The target was a cupin domain-containing protein from Rhodobacterales, possibly a single domain of it.

Target sequence: MPIQDDEPTLEFTTDLRAAFGLLTLTETKDLSERQKGELVYQLPDTGPSFWQAKPSVGWVEVKLALFTHNVHHYGLLMQTVYPGAAVREHAYNQLNEFFIITKGTARAALDGVEAIRPKGSVIVIGRNVWHWWGNAGEGDAQNFAVIDPPGVEGALALTGRLRT

Starting minibinder: EDLWDLYMEMMNEPATIKSIREFAKALKAAIENREKQFEEHKDKLSPEQRKIIERLLKSAWKQYNQLEEIAQ

Predicted complex (target, then binder):
Amino acid sequence: MPIQDDEPTLEFTTDLRAAFGLLTLTETKDLSERQKGELVYQLPDTGPSFWQAKPSVGWVEVKLALFTHNVHHYGLLMQTVYPGAAVREHAYNQLNEFFIITKGTARAALDGVEAIRPKGSVIVIGRNVWHWWGNAGEGDAQNFAVIDPPGVEGALALTGRLRT
Amino acid sequence: EDLWDLYMEMMNEPATIKSIREFAKALKAAIENREKQFEEHKDKLSPEQRKIIERLLKSAWKQYNQLEEIAQ
Repeated sequence: MPIQDDEPTLEFTTDLRAAFGLLTLTETKDLSERQKGELVYQLPDTGPSFWQAKPSVGWVEVKLALFTHNVHHYGLLMQTVYPGAAVREHAYNQLNEFFIITKGTARAALDGVEAIRPKGSVIVIGRNVWHWWGNAGEGDAQNFAVIDPPGVEGALALTGRLRT
Repeated sequence: EDLWDLYMEMMNEPATIKSIREFAKALKAAIENREKQFEEHKDKLSPEQRKIIERLLKSAWKQYNQLEEIAQ
């Protein structure tokens, strides 16, 4: 739906993009360098996780690394995609991402081109690339994702259900 | 509309004051729901999990405040 004449539009700026990030960057200024590093190294089996809602189908678990050292440049998340589960097709016009399959095997599609992505695969997703991925195996599949700029990982975690 | 749908709209359409206000309203609701989940279940979480969730909530409230400021 076009937005014309009735509402002024805003240019995307660094401040606007930071405001759409769900992790505030100001909280990291109060942490020691060691504490910042500890937040980056959250393991798949520790720390809080969330059952992802949209765009998942089936059981997808999300864990946030809260930041990298001086985190203002990247979002960092890990997913566990259980057997039969997937992340439905979507695209972003304002961010880039890549992820590494760290366990199991994924099936992924980029602009409709499907491939099996075994452990160790790197999947690079640029702006406006329609993509989905899912677990192609019978065990858990896991990935580690880097998101530029940060924000969407926070939305995934906040809209999900806290795993207890 | 939930927060994810509004997030996708914001990241894929030109932003307006109206759309920022809609997103902020949904963000506030999502944060409050997470606070409720946290209080309800915090005894089932490790100290490290609680610490991280508290930081995430504090971060989310700051993002909400920034959106409200932009939308003035």

All structures and binding effects described here came from computation, not experiment.

The first step made Y7D/E13Q/F23W/Q49Y in the binder. Y7, in helix 1, lay against target G151, V152 and A155 and hydrogen-bonded to the V152 backbone. E13 grazed target Q94, F23 met F20, and Q49 bonded to the G47 backbone. The variant scored far below the start and was dropped. It had no reliable pose. Burying aspartate in a largely nonpolar site may have been costly, though any of the mutations could have contributed.

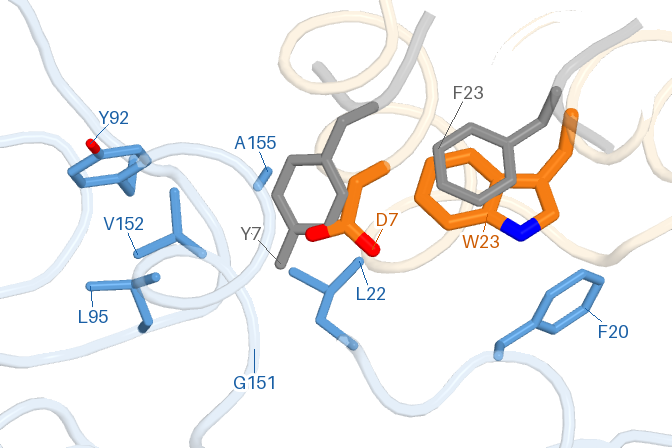
Y7D and F23W near target F20, V152 and A155, with old side chains in gray, new ones in orange and target residues in blue. These views use one predicted model apiece and draw its polar contacts as dashes; only those that persist from model to model count as bonds in the text.

Next came I17Y/L27S/K58R/I70F. Binder I17 and L27, in helix 2, only brushed the target, K58 had no lasting contact, and I70 rested on target L16. Computed binding fell steeply, and the start was kept. The complex could not be modelled with confidence, and the sparse old contacts offered little explanation.

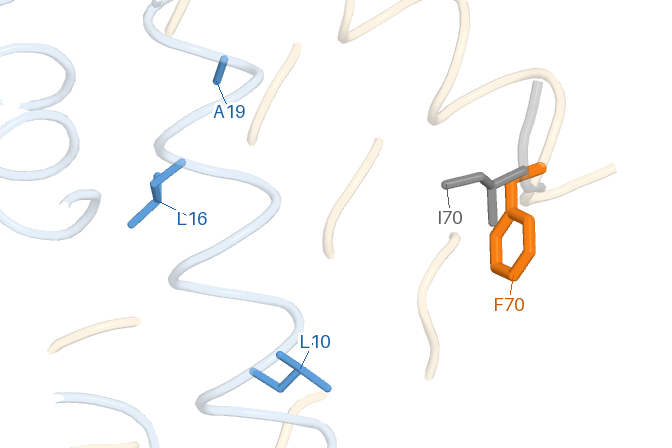
I70F beside target L10, L16 and A19.

M10Y/Q49E changed a helix 1 methionine touching target F20 and a helix 3 glutamine lying along target G47 and P48. The pair scored above the start and became the best design so far. Y10 stayed on F20, while E49 kept the packing without the hydrogen bond to G47. An aromatic partner may have suited F20, but neither mutation was tested alone.

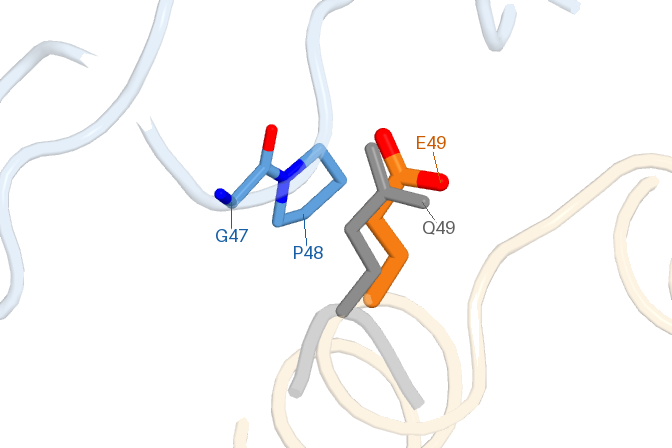
Q49E against target G47 and P48.

In M11H/I17W/R34D/K62Q, binder M11 had touched target Q94 and L95, I17 had bonded through its backbone to E7, and K62 had no steady partner. R34, in helix 2, had lain on target F50 and L158 and bonded to the A157 and G160 backbone. This set scored far below the best design so far and was discarded. No credible pose emerged. Aspartate, short and negative, cannot donate hydrogen bonds to backbone carbonyls as arginine does, which was one plausible cause.

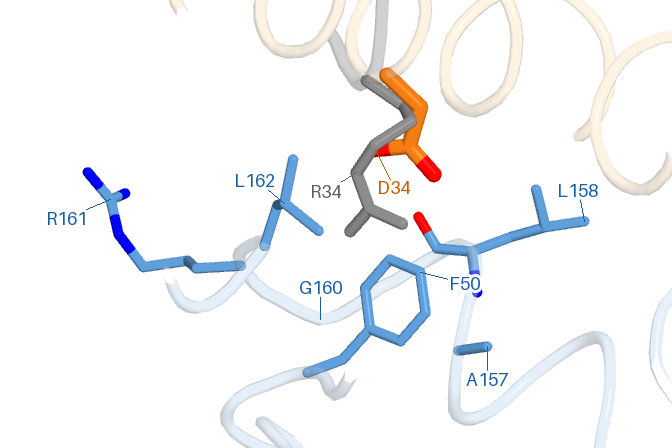
R34D near target F50, A157, L158 and G160.

Y10M/T16R/I52R restored the methionine facing target F20. It also replaced loop residue T16, which skimmed target E7 to L10, and helix 3 residue I52, which sat on target P48. Computed binding went down sharply, so none was kept. The pose was uncertain. Since the start had accommodated M10, the long, charged arginines were the likelier cause.

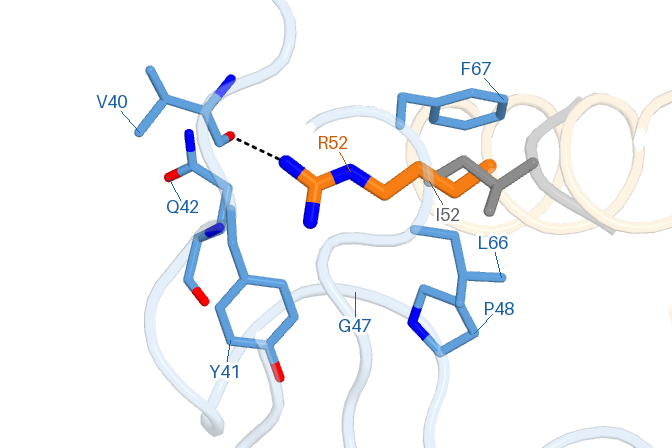
I52R near target V40, P48 and F67.

R34K was made alone, at the binder position that touched target F50 and L158 and bonded to the A157 and G160 backbone. Computed binding went up, and lysine was carried forward. It made the same contacts as arginine, so these did not explain the gain. Its slimmer tip may have fitted better while preserving the positive charge and hydrogen bonding.

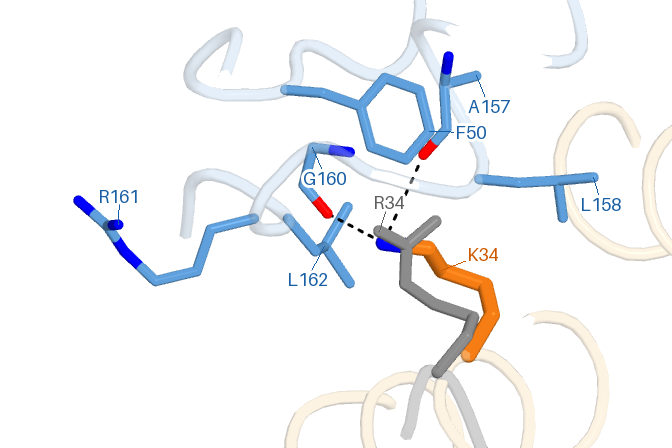
R34K with target F50, A157, L158 and G160.

The following step was T16I/A30L/L56G. Binder T16 touched target E7, while A30 grazed target L158 and L56 leaned on it from helix 3. The result scored far below the best design so far and was set aside. It could not be placed reliably on the target. Glycine removes a hydrophobic side chain and tends to destabilize helices, making L56G a reasonable suspect.

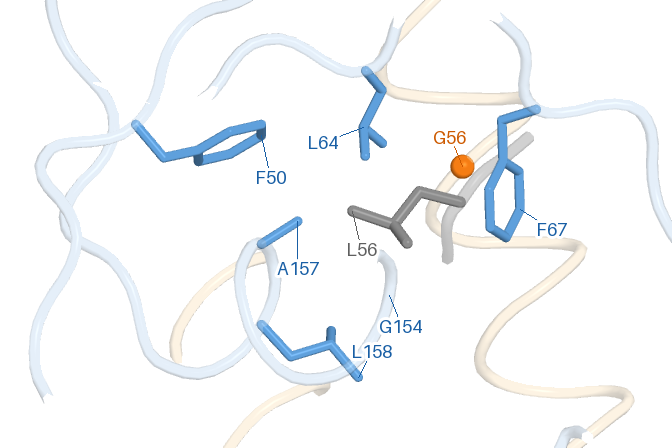
L56G near target F50, A157 and L158, with the variant laid onto the earlier design's pose.

E48I/I52T/W61R altered helix 3, where E48 had brushed target T46, I52 had contacted V40 and P48, and W61 had no steady contact. It scored above the best design so far and replaced it. I48 reached target Q42, T52 settled against L25, P48 and L64, and R61 remained unengaged. Closer seating of this helix may have helped, though no single mutation could be credited.

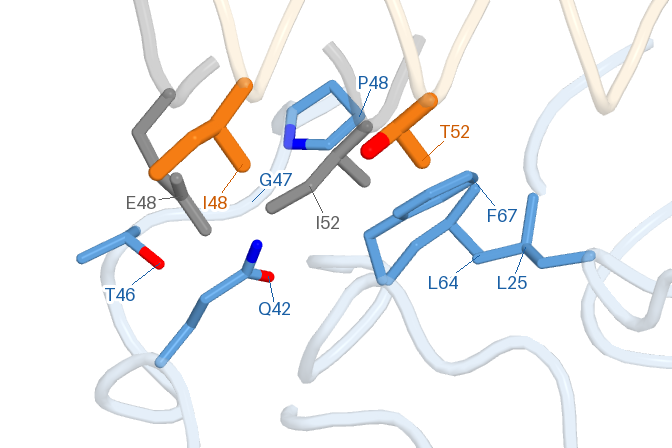
I52T and E48I among target L25, Q42, T46, P48 and L64.

W4T/Y10I replaced aromatic residues in helix 1. W4 had spread across target K54, P55, Y92, V152, A155 and L156, and Y10 had met F20. Computed binding went down, and the pair was not kept. I10 still touched F20, but T4 only grazed target A155, L156 and T159. Threonine was probably too small to fill the tryptophan's site.

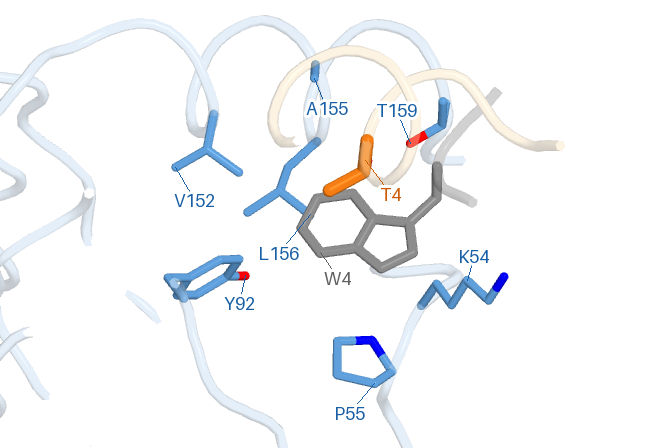
W4T near target K54, P55, Y92 and L156.

Then came D2Q/N12L/A15W/I48L. Binder D2 had formed a salt bridge with target K54, and N12 had hydrogen-bonded to the A91 and N93 backbone. A15 had paired backbone to backbone with target L10, and I48 had touched Q42. The variant scored far below the best design so far and was dropped. W15 found target F12 and L16, and L48 added T46. However, Q2 lost the salt bridge, L12 kept only its own backbone's bond to N93, and the L10 pairing disappeared. The added nonpolar contact apparently did not make up for these polar losses.

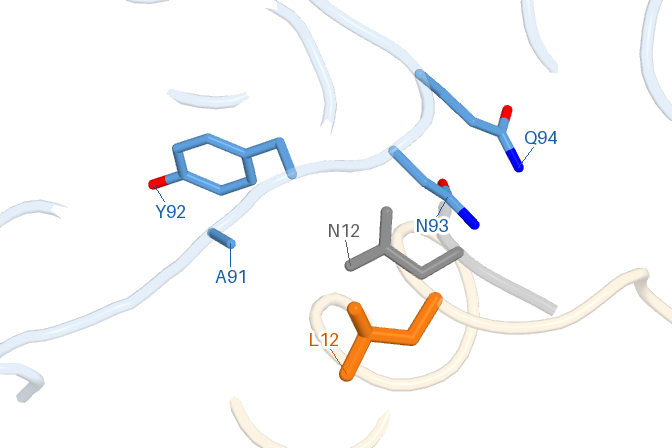
N12L beside target A91, Y92, N93 and Q94.

W4Y/I53F/K58N/A60V again changed the tryptophan spanning target K54 to L156. In helix 3, I53 had touched target P48 and L162, K58 had no stable partner, and A60 had skimmed L23 and L158. Computed binding dropped a long way, and the set was rejected. Y4 retained only target K54, P55 and L156. F53 added F50 and V60 pressed on L158, while binder L56 lost G154 and L158. Both the smaller ring at position 4 and crowding around L56 may have mattered.

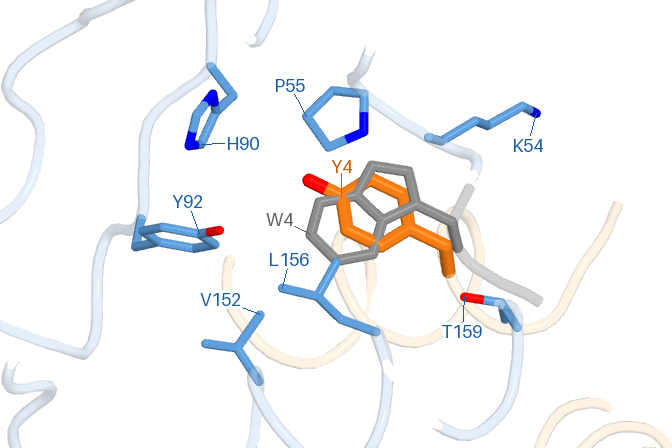
W4Y near target K54, P55, Y92 and L156.

W4I changed only that tryptophan, with its contacts to target K54, P55, Y92, V152, A155 and L156. It scored below the best design so far, so W4 stayed. Isoleucine reached just A155 and L156, and the backbone bonds from binder M11 and N12 to target Q94 and N93 were lost. Hydrophobicity alone seemed insufficient: the broad indole probably also helped position helix 1.

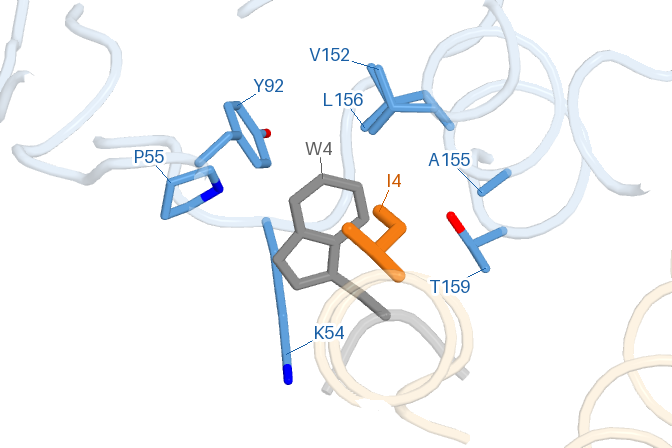
I4 replacing W4 near target Y92, A155 and L156.

In L3Q/D5W/K34W/K44T, binder L3 had rested on target L158 and T159, and D5 had formed a salt bridge with K54. K34 had bonded to the A157 and G160 backbone, and K44 had touched T164. Computed binding went far down, and nothing was retained. No dependable pose was found. Bulky tryptophans in place of charged anchors may have been responsible.

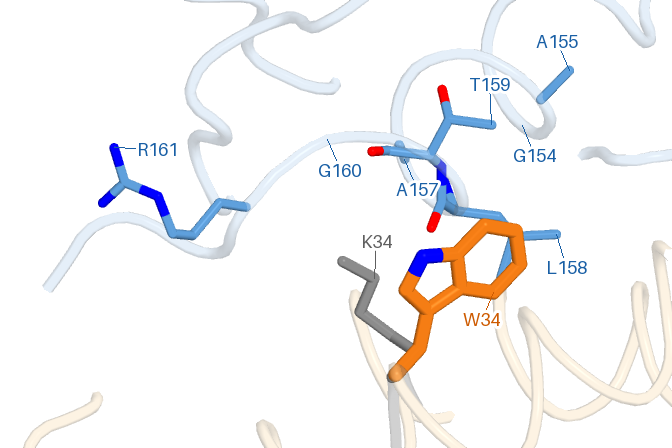
K34W near target A157, L158 and G160, with the variant laid onto the earlier design's pose.

M8W/A30M/Q37V/Q63I involved all the binder's helices. M8 had touched target Y92, A30 had grazed L158, and Q37 and Q63 had bonded to the backbone of L162 and F20, respectively. The set scored far below the best design so far and was discarded. W8 gained a bond to target A91 and M30 met L158, but V37 and I63 made no hydrogen bonds. Binder K34 also lost F50 and its bond to A157, and L56 slipped off L158. Methionine may have crowded these neighbors.

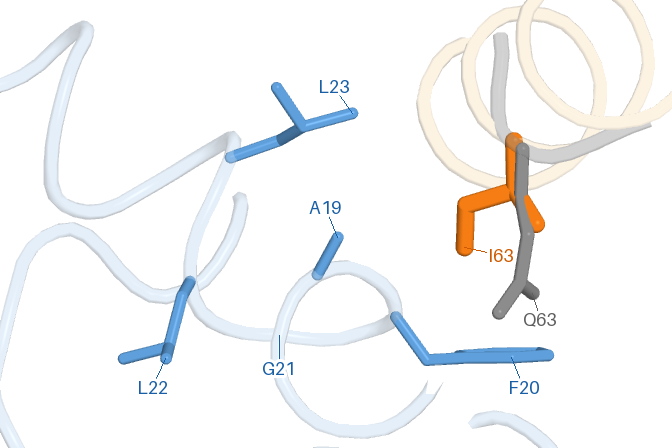
Q63I beside target A19, F20 and L23.

L3F/M11L/F38Y/Q63F followed. Binder L3 had lain on target L158 and T159, M11 had contacted Q94, F38 had brushed L162, and Q63 had touched F20 and L23, bonding to the F20 backbone. Computed binding rose, making this the best design so far. F3 added target A155, L11 met Y92 and bonded through its backbone to R17, F63 covered A19 and F20, and Y38 still only brushed L162. Binder Y10 gained R17 and a bond to the L16 backbone, while W4 lost Y92. Fuller coverage of nonpolar surface probably helped, though the contributions were not separated.

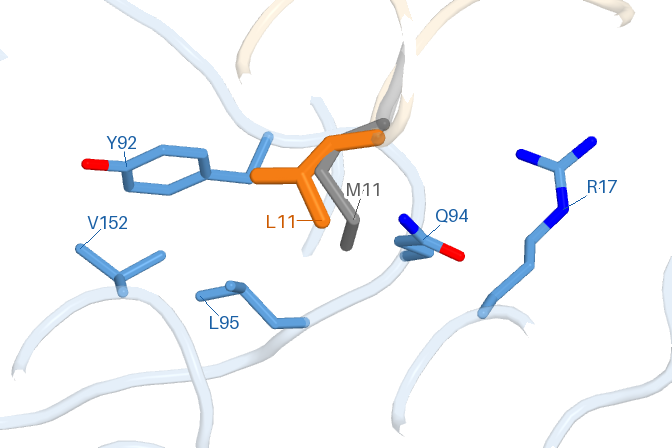
M11L among target R17, Y92, Q94 and L95.

Y7K replaced the binder tyrosine that lay on target F20, V152 and A155 and bonded to the G151 and V152 backbone. On its own, it scored far below the best design so far and was not kept. The model gave no trustworthy pose. Together with the earlier set containing Y7D, this suggested that the site needed a ring with a hydroxyl and tolerated charge poorly.

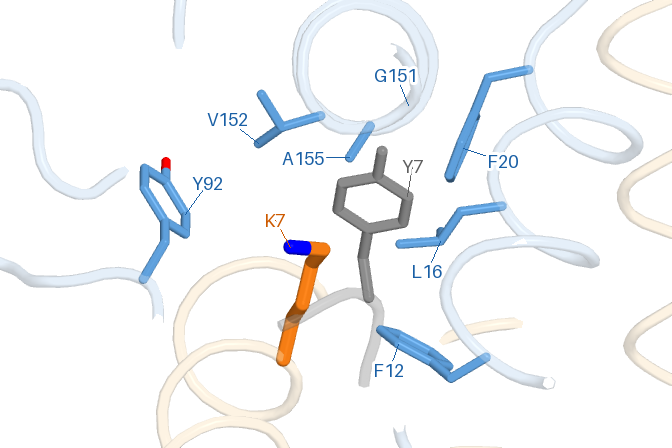
Y7K near target F20, G151, V152 and A155.

The best design overall carried L3F/M10Y/M11L/R34K/F38Y/E48I/Q49E/I52T/W61R/Q63F. It scored far above the start, with a confidently predicted interface.

Final sequence: EDFWDLYMEYLNEPATIKSIREFAKALKAAIENKEKQYEEHKDKLSPIERKTIERLLKSARKFYNQLEEIAQ

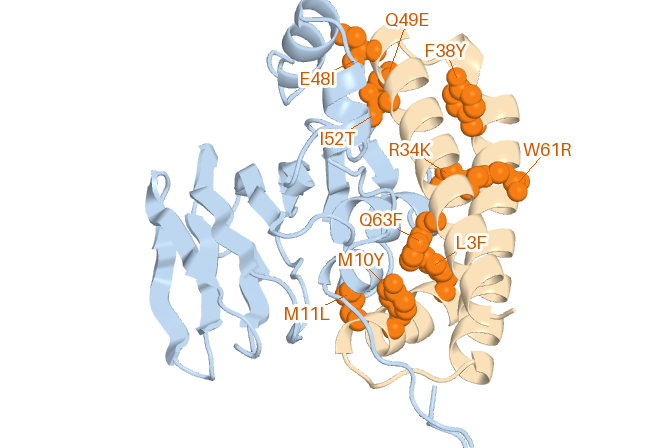
The final complex, with the target in pale blue, the binder in pale orange and side chains that differ from the start as orange spheres.

The predictions favored large aromatics on the binder's helix 1: W4 across target K54, P55 and L156, and Y7 against F20, V152 and A155. At position 34, lysine was preferred to arginine for reaching the A157 and G160 backbone. These preferences rested on single mutations.

Evidence from combined mutations favored F3 on target L158, L11 on Y92, Y10 near R17, L56 and F63 around F20, and a compact T52 on P48. The best design also kept polar anchors from D5 to target K54, N12 to A91 and N93, A15 to L10, and Q37 to L162. The predictions argued against shrinking W4 or putting a charge at position 7 and, less firmly, against stripping those anchors or adding bulk at positions 30 and 34, beside target L158.